# Editing a minibinder against a HEAT repeat protein

The target is a HEAT repeat domain-containing protein from Methylococcaceae.

Target sequence: MRQRYLAATEQQAFTKQSANDPDSLQMVEEALHSLHNDQEAEDRELAVMTLGEYATDNAKEGILFALGDPDMNVREQAVIQISEWGDAKERQRLLIAALENNNSDIVVLTLESISEVDDPQLIERLSSLSKDKNEQIREAAELALALAGE

Starting binder: SEEELEKKLEELKNINRYLVWLAQQIKVEMLKNKDDGEKYQELKAELKEVKEFRKETQREIVEVLAAMQ

Predicted complex (target, then binder):
Amino acid sequence: MRQRYLAATEQQAFTKQSANDPDSLQMVEEALHSLHNDQEAEDRELAVMTLGEYATDNAKEGILFALGDPDMNVREQAVIQISEWGDAKERQRLLIAALENNNSDIVVLTLESISEVDDPQLIERLSSLSKDKNEQIREAAELALALAGE
Amino acid sequence: SEEELEKKLEELKNINRYLVWLAQQIKVEMLKNKDDGEKYQELKAELKEVKEFRKETQREIVEVLAAMQ
Repeated sequence: MRQRYLAATEQQAFTKQSANDPDSLQMVEEALHSLHNDQEAEDRELAVMTLGEYATDNAKEGILFALGDPDMNVREQAVIQISEWGDAKERQRLLIAALENNNSDIVVLTLESISEVDDPQLIERLSSLSKDKNEQIREAAELALALAGE
Repeated sequence: SEEELEKKLEELKNINRYLVWLAQQIKVEMLKNKDDGEKYQELKAELKEVKEFRKETQREIVEVLAAMQ
């Protein structure tokens, strides 16, 4: 497994494409169309992965929309993309937006995606959630704080 | 060919799913070893490596999707 990945990635250094690149715009538009219209959850999940690669404003909105998807795998994929967003400042904003979701299942999923936290604002939010009235949120927040260390 | 791309896509989707699962298992092991500083740091490095491979796998998935357009 590791050798196959190394072989696949060694050919070039990749950089994210800009929001103005025509190919990137087409990929984002098609992913958004799929996310809103495709009946197969696996297709909507692939759309969420695509949105995470292009990092446009529309991609961020689409990923936030996907947090409300009826399929758990699509919701989980949206959370993964948020937690791994390239720009650290935007990643923090997206994580906080997901943690403010009205659905406690999404808040728990978001907490479970957090494994590295250096941002004091996010640490403070996790500490607040460790005192939440919802037991699942409390437990997930405590685990996220333990994994972040210190 | 389209058939080759579809087969590659299925392989990559399976690999991505496995790496998501593996990252979760490493997190569980980190919690079990939070008081063993050397083991904890070893697991944290493994988690980082697994997450990097998942990101590379995702990039390959998106490249295949773009080729299928």

Every structure described here, and every gain or loss in binding, is a computational estimate rather than a measurement.

## Lys13→Arg

Following Lys13→Arg, how does the binder compare with the starting design? It is predicted to bind far worse. In the binder's first helix, Lys13 forms a salt bridge with target Glu42 and rests against target Leu46. Arginine keeps the charge, yet the mutant cannot be placed reliably, suggesting that shape matters too. The starting design remains the reference, the best so far, on which each mutant is built until one beats it.

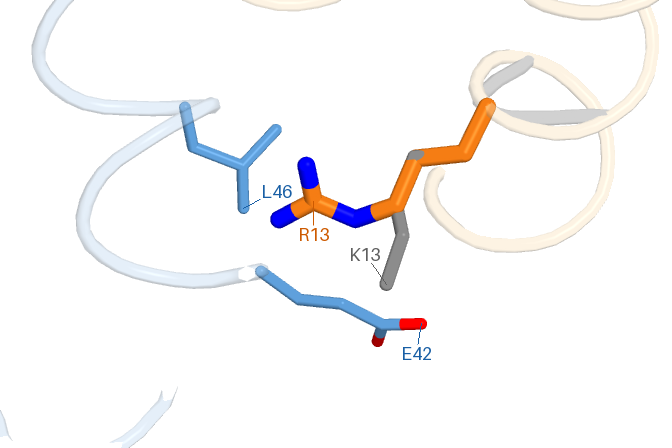
Lys13→Arg overlaid on the reference pose, with the old side chain gray, the new one orange, and target Glu42 and Leu46 blue. The close-ups each come from a single predicted structure, whose polar contacts are dashed; the text follows the consensus of the predictions, so the two can differ.

## Lys48→Ile, Gln58→Arg and Arg59→Asn

What is the verdict on these second-helix edits? Very unfavourable; predicted binding plunges. Binder Gln58 hydrogen-bonds to target Glu53 and Gln81, Arg59 lies against target Phe14, and Lys48 has no lasting partner. The mutant has no dependable docking position. Disturbing those hydrogen bonds is a plausible cause, but the edits cannot be separated.

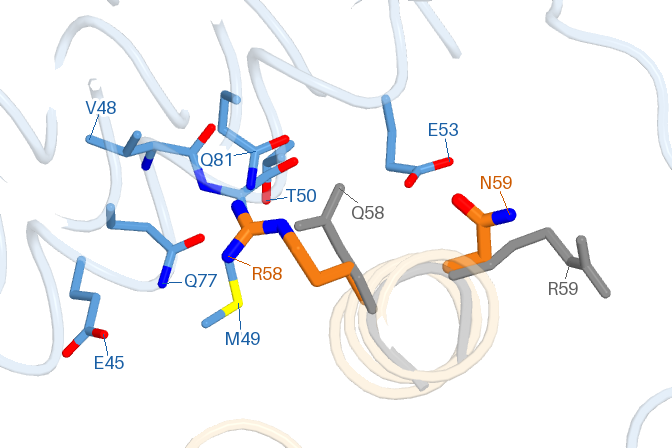
Gln58→Arg and Arg59→Asn on the reference pose, with target Met49, Glu53 and Gln81.

## Leu47→Arg, Glu49→Thr and Glu56→Asp

Are these edits likely to reinforce the interaction? No, it is expected to be badly undermined, with the binder's placement uncertain. Of these second-helix residues, only Leu47 reaches the target, grazing its Ser115. The contacts do not explain the loss.

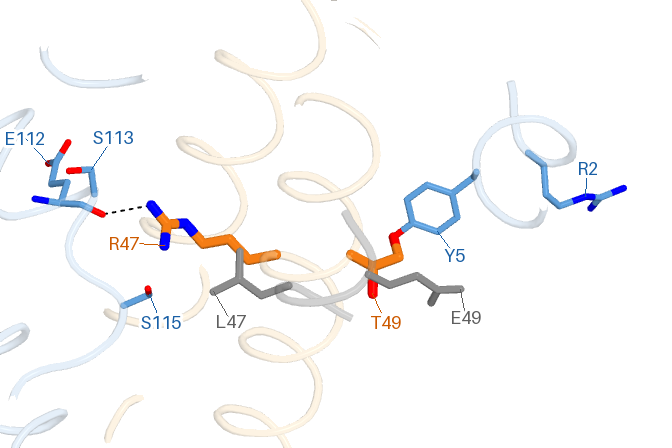
Leu47→Arg and Glu49→Thr, with target Arg2, Tyr5 and Ser115.

## Arg54→Trp

After Arg54→Trp, how does binding compare with the reference? It is modelled as worse. From the second helix, Arg54 leans on target Ile80 and forms a salt bridge with target Glu84. Tryptophan cannot make that charge pair. The binder adopts a different pose, with the ring against target Glu42, Glu45, Leu46 and Met49, and these contacts apparently fail to compensate.

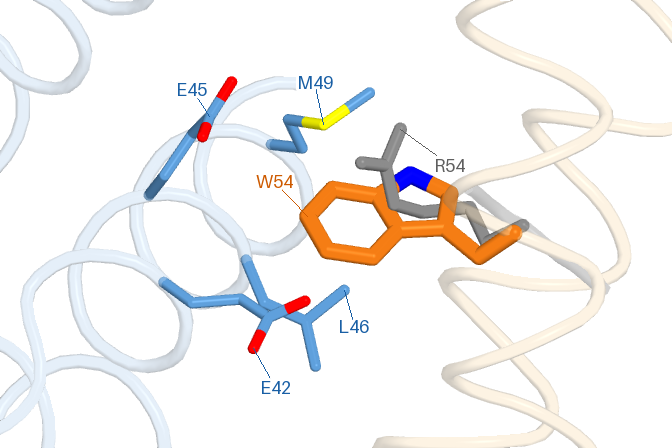
Arg54→Trp with the old binder laid onto the new pose, beside target Glu42, Glu45, Leu46 and Met49.

## Leu9→Ser

How would you judge Leu9→Ser? Strongly unfavourable; computed binding falls steeply. Leu9, in the first helix, makes a hydrophobic contact with target Leu46. Small, polar serine is probably a poor substitute against that side chain, and no clear binding mode emerges.

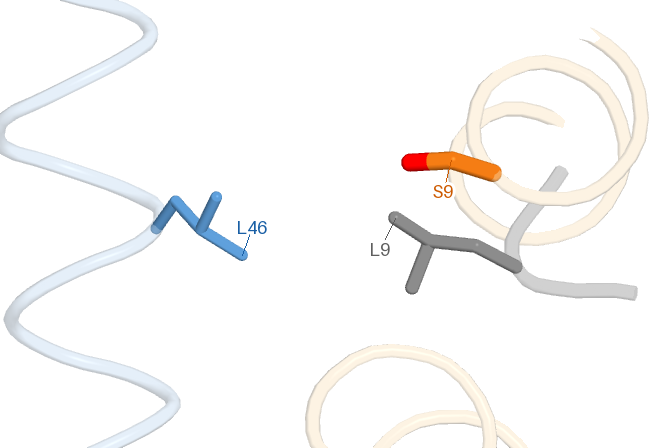
Leu9→Ser beside target Leu46.

## Asn16→Ala, Arg54→Phe and Thr57→Val

Should this trio strengthen the interaction? No, it is predicted to weaken greatly, leaving the pose unresolved. Binder Asn16 only brushes target Met49 and Gln77, and Thr57 makes no consistent contact. Losing Arg54's salt bridge to target Glu84 is the natural suspect, though this mutant does not isolate it.

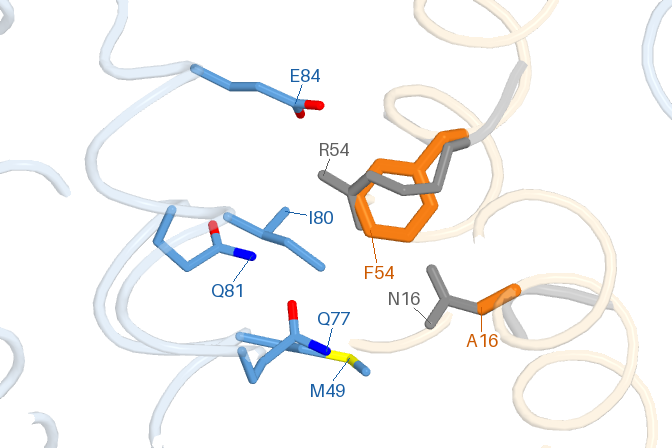
Arg54→Phe and Asn16→Ala on the reference pose, with target Met49, Gln77, Ile80 and Glu84.

## Leu31→Ala, Lys55→Arg and Ala66→Lys

With these edits, how does the binder measure up? It is predicted to bind better, and becomes the reference with all three carried forward.

The pose shifts. In the first helix, Leu31 sat against target Leu143 and Leu147, whereas alanine just skims the former. In the second, Arg55 touches target Glu84 more lightly than lysine did, and Lys66 keeps alanine's contact with target Met27. Extra positive charge may suit this acidic target, but the contacts do not explain the gain, and no single edit can claim it.

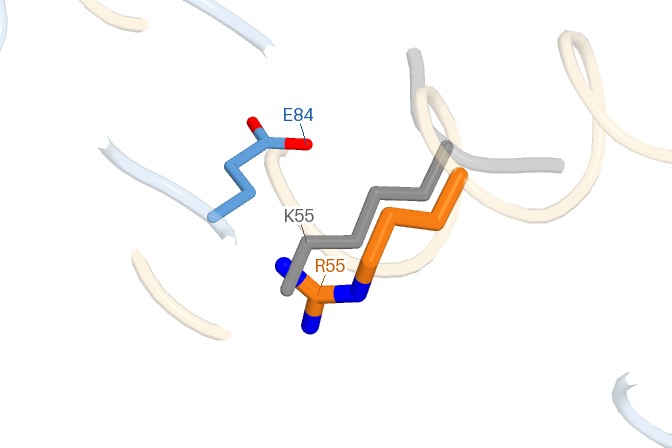
Lys55→Arg beside target Glu84.

## Val50→Pro

What verdict does Val50→Pro earn? Very unfavourable; modelled binding drops sharply, with no trustworthy pose. Val50 rests on target Tyr5 from within the second helix. Proline lacks the backbone NH needed for helical hydrogen bonding, so it probably distorts the helix that presents Arg54 and Gln58.

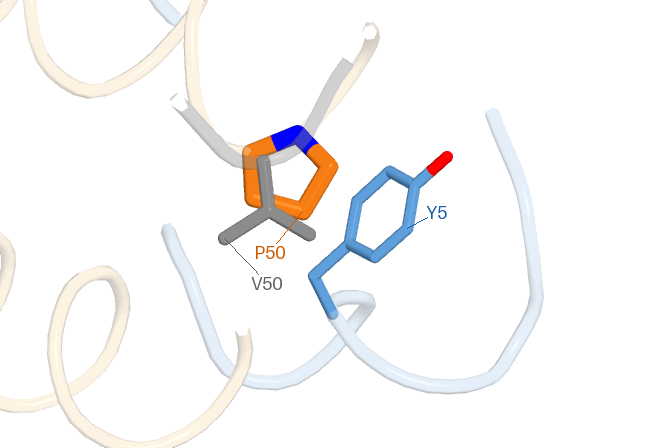
Val50→Pro on the reference pose, with target Tyr5.

## Gln58→Ser

Is Gln58→Ser likely to reinforce the interaction? No, it is computed to undermine it severely. Glutamine lies against target Met49 and Glu53 while hydrogen-bonding to target Glu53 and Gln81. In a shifted pose, serine only grazes all three. It is polar too, but seems too short to make those bonds.

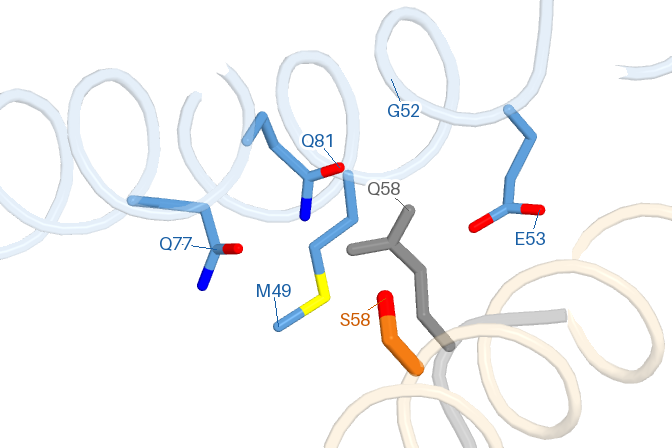
Gln58→Ser with target Met49, Glu53 and Gln81.

## Ala31→Asn, Arg55→Gln and Leu65→Ala

How does this mutant compare with the reference? It is expected to bind worse. As the binder shifts, Asn31 brushes target Glu30 instead of target Leu143, and Gln55 trades a faint contact with target Glu84 for a hydrogen bond to target Glu42. Binder Gln24 also meets the target's own Ala31. However, Ala65 loses leucine's hold on target Leu46, one possible contributor to the decline.

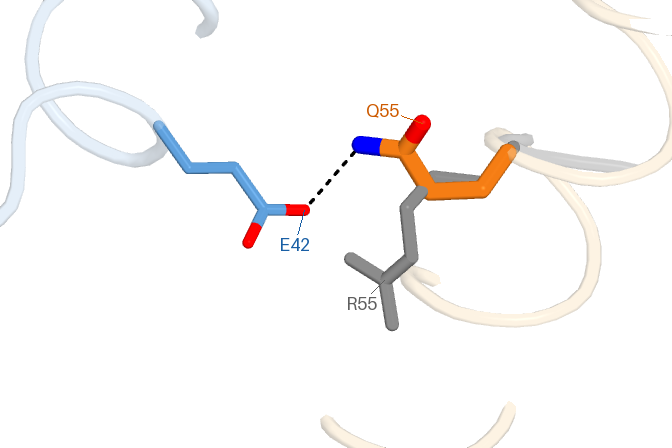
Arg55→Gln with the old binder laid onto the new pose, beside target Glu42.

## Arg54→Met, Arg59→Leu and Glu60→Tyr

How would you rate this combination? Highly unfavourable; predicted binding goes far down. Met54 keeps the contact with target Ile80 but loses the salt bridge to target Glu84. In the shifted pose, Leu59 presses on target Glu53, which arginine only skimmed, and Tyr60 gains target Gln12 and Phe14. Binder Ile15 and Glu49 also engage target Tyr5 and Arg2, respectively. New contacts, it seems, need not repay a lost charge pair.

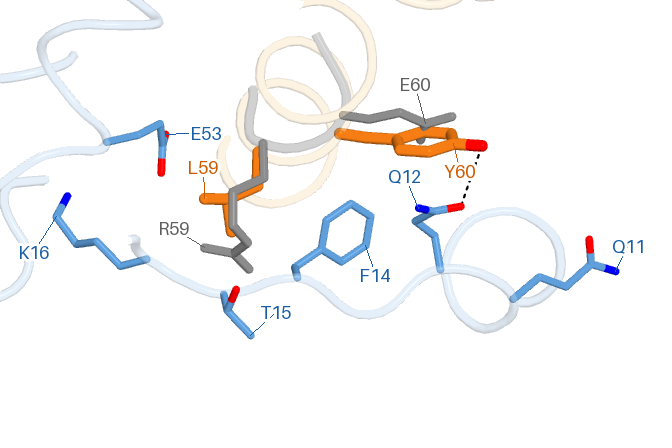
Glu60→Tyr and Arg59→Leu with target Gln12, Phe14 and Glu53.

## Arg54→Phe

Should Arg54→Phe alone tighten the interaction? No, it is predicted to be far weaker, and the binder cannot be positioned with confidence. Phenylalanine offers a hydrophobic surface for target Ile80 but no charge for target Glu84. Tryptophan and methionine share that limitation, suggesting this position needs both features.

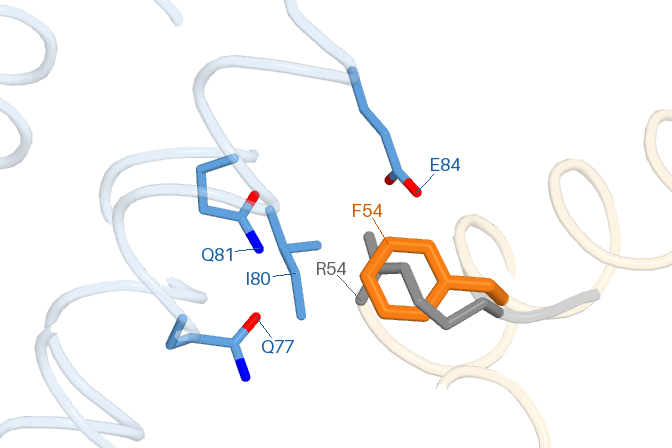
Arg54→Phe on the reference pose, with target Ile80 and Glu84.

## Lys51→Phe

Following Lys51→Phe, how does the binder fare? It is modelled to bind far worse than the reference, with no settled placement. Lys51, in the second helix, hydrogen-bonds to Ser115 in a target loop. A phenyl ring cannot supply that bond and may be too bulky for this polar spot.

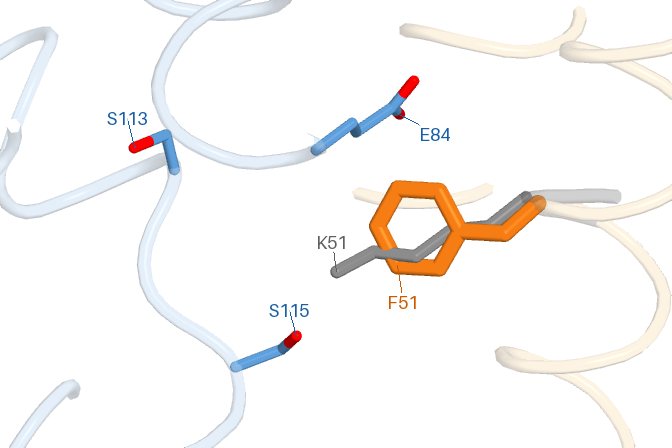
Lys51→Phe on the reference pose, with target Glu84, Ser113 and Ser115.

## Gln58→Phe

What is the verdict on Gln58→Phe? Strongly unfavourable; computed binding plummets and the pose is uncertain. The ring might suit target Met49, but it cannot replace the amide's hydrogen bonds to target Glu53 and Gln81, which probably matter more.

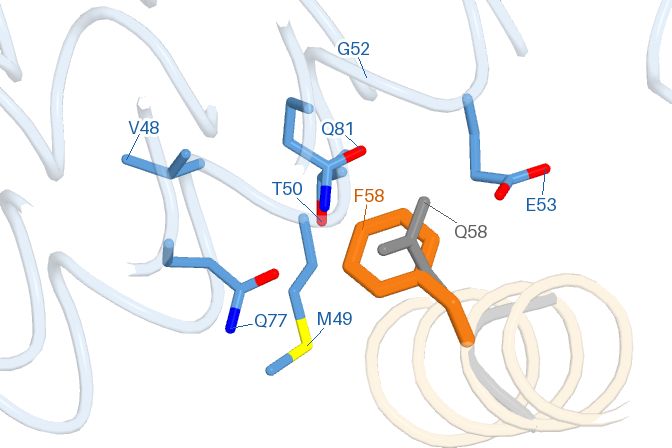
Gln58→Phe on the reference pose, with target Met49, Glu53 and Gln81.

## Leu19→Ala, Lys27→Glu and Phe53→Leu

Are these edits likely to reinforce binding? No, a large loss is predicted, without a reliable docking position. Binder Lys27 donates a hydrogen bond to the backbone of target Glu112 and touches target Leu147. Glutamate cannot donate that bond and may be repelled. The other edits shrink Phe53, which rests on target Tyr5, and Leu19, which grazes it, so blame may be shared.

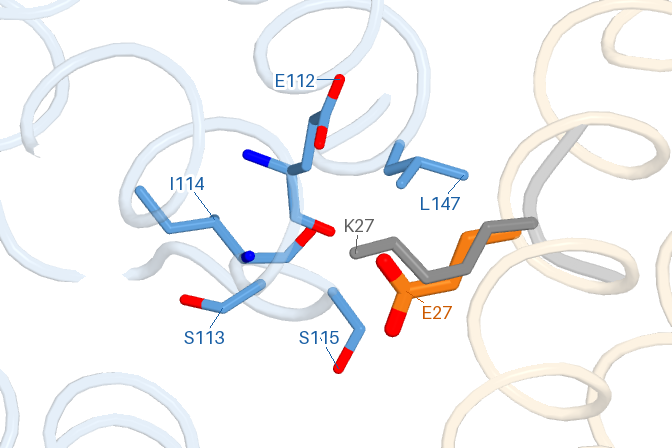
Lys27→Glu on the reference pose, with target Glu112 and Leu147.

## Gln58→His

After Gln58→His, where does the binder stand against the reference? It is expected to bind far worse. In a shifted pose, histidine retains the contact with target Met49 and the hydrogen bond to target Gln81, but loses target Glu53. Together with serine and phenylalanine, this suggests that glutamine's value lies in bonding to both polar partners at once.

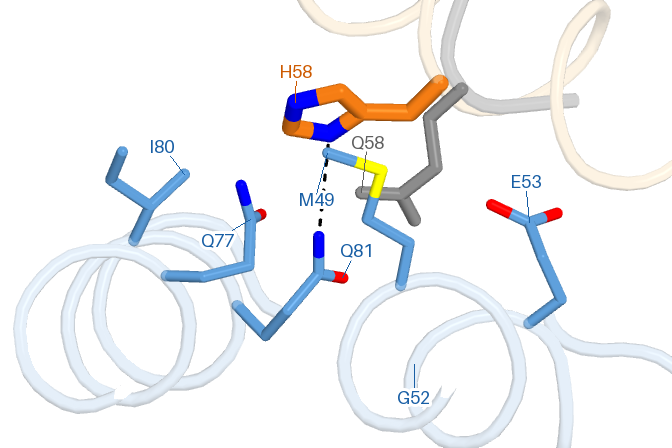
Gln58→His with target Met49, Glu53 and Gln81.

## Ile15→Ser, Tyr18→Leu and Arg59→Met

How would you judge this set? Very unfavourable; predicted binding falls heavily, and no convincing pose emerges. The original contacts are all faint: Ile15 with target Thr9, Tyr18 with target Tyr5 and Ala8, and Arg59 with target Thr15, Lys16 and Glu53. They do not account for so large a drop.

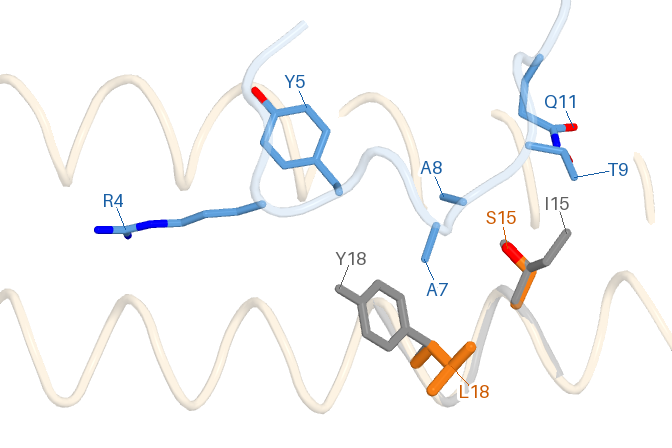
Tyr18→Leu and Ile15→Ser on the reference pose, with target Tyr5, Ala8 and Thr9.

## Tyr40→Phe

Is Tyr40→Phe likely to reinforce the interaction? Yes, it is predicted to be stronger, and the edit is kept. In the second helix, Tyr40 only brushed target Ala146 and Leu147, whereas phenylalanine settles against both. Removing the hydroxyl plausibly suits this nonpolar patch. As the pose shifts, binder Lys44 gains a hydrogen bond to the backbone of target Leu147 and Gln69 meets target Gln26, while Phe53 leaves target Tyr5.

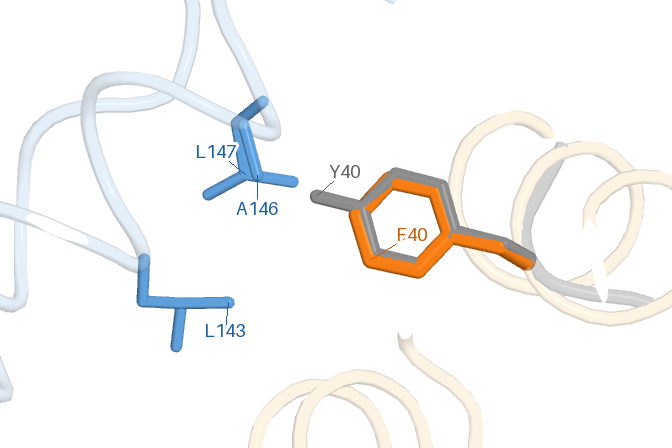
Tyr40→Phe with the old binder laid onto the new pose, beside target Leu143, Ala146 and Leu147.

## Leu31→Ala, Tyr40→Phe, Lys55→Arg and Ala66→Lys together

The best design overall carries these four edits. It is predicted to bind far better than the start, with a confidently modelled interface.

Final binder: SEEELEKKLEELKNINRYLVWLAQQIKVEMAKNKDDGEKFQELKAELKEVKEFRRETQREIVEVLKAMQ

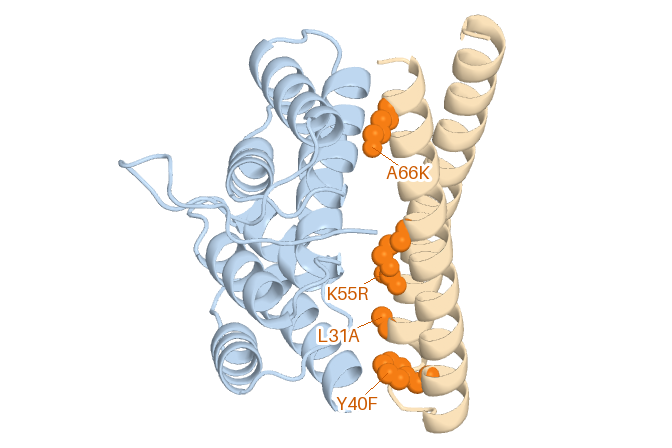
The final complex, with the target pale blue, the binder pale orange and the edited side chains as orange spheres.

## What this target wants

At the centre, the predictions favour Gln58, whose amide links target Glu53 and Gln81, and Arg54, which covers target Ile80 while pairing with target Glu84. Around them, they favour long, positive side chains: Lys13 and Arg17 for target Glu42, Arg55 for a salt bridge to target Glu84 in the final pose, and Lys27, Lys44 and Lys51 for hydrogen bonds to the target backbone. Nonpolar patches appear to prefer hydrophobic partners, notably Phe40 against target Ala146 and Leu147, and Leu9, which meets target Leu46 in the starting pose.

The predictions argue against replacing binder Gln58, putting hydrophobic residues at binder positions 51 or 54, or placing proline within the second helix. Even a similar side chain deserves caution, as Lys13→Arg keeps the charge yet loses much of the predicted binding.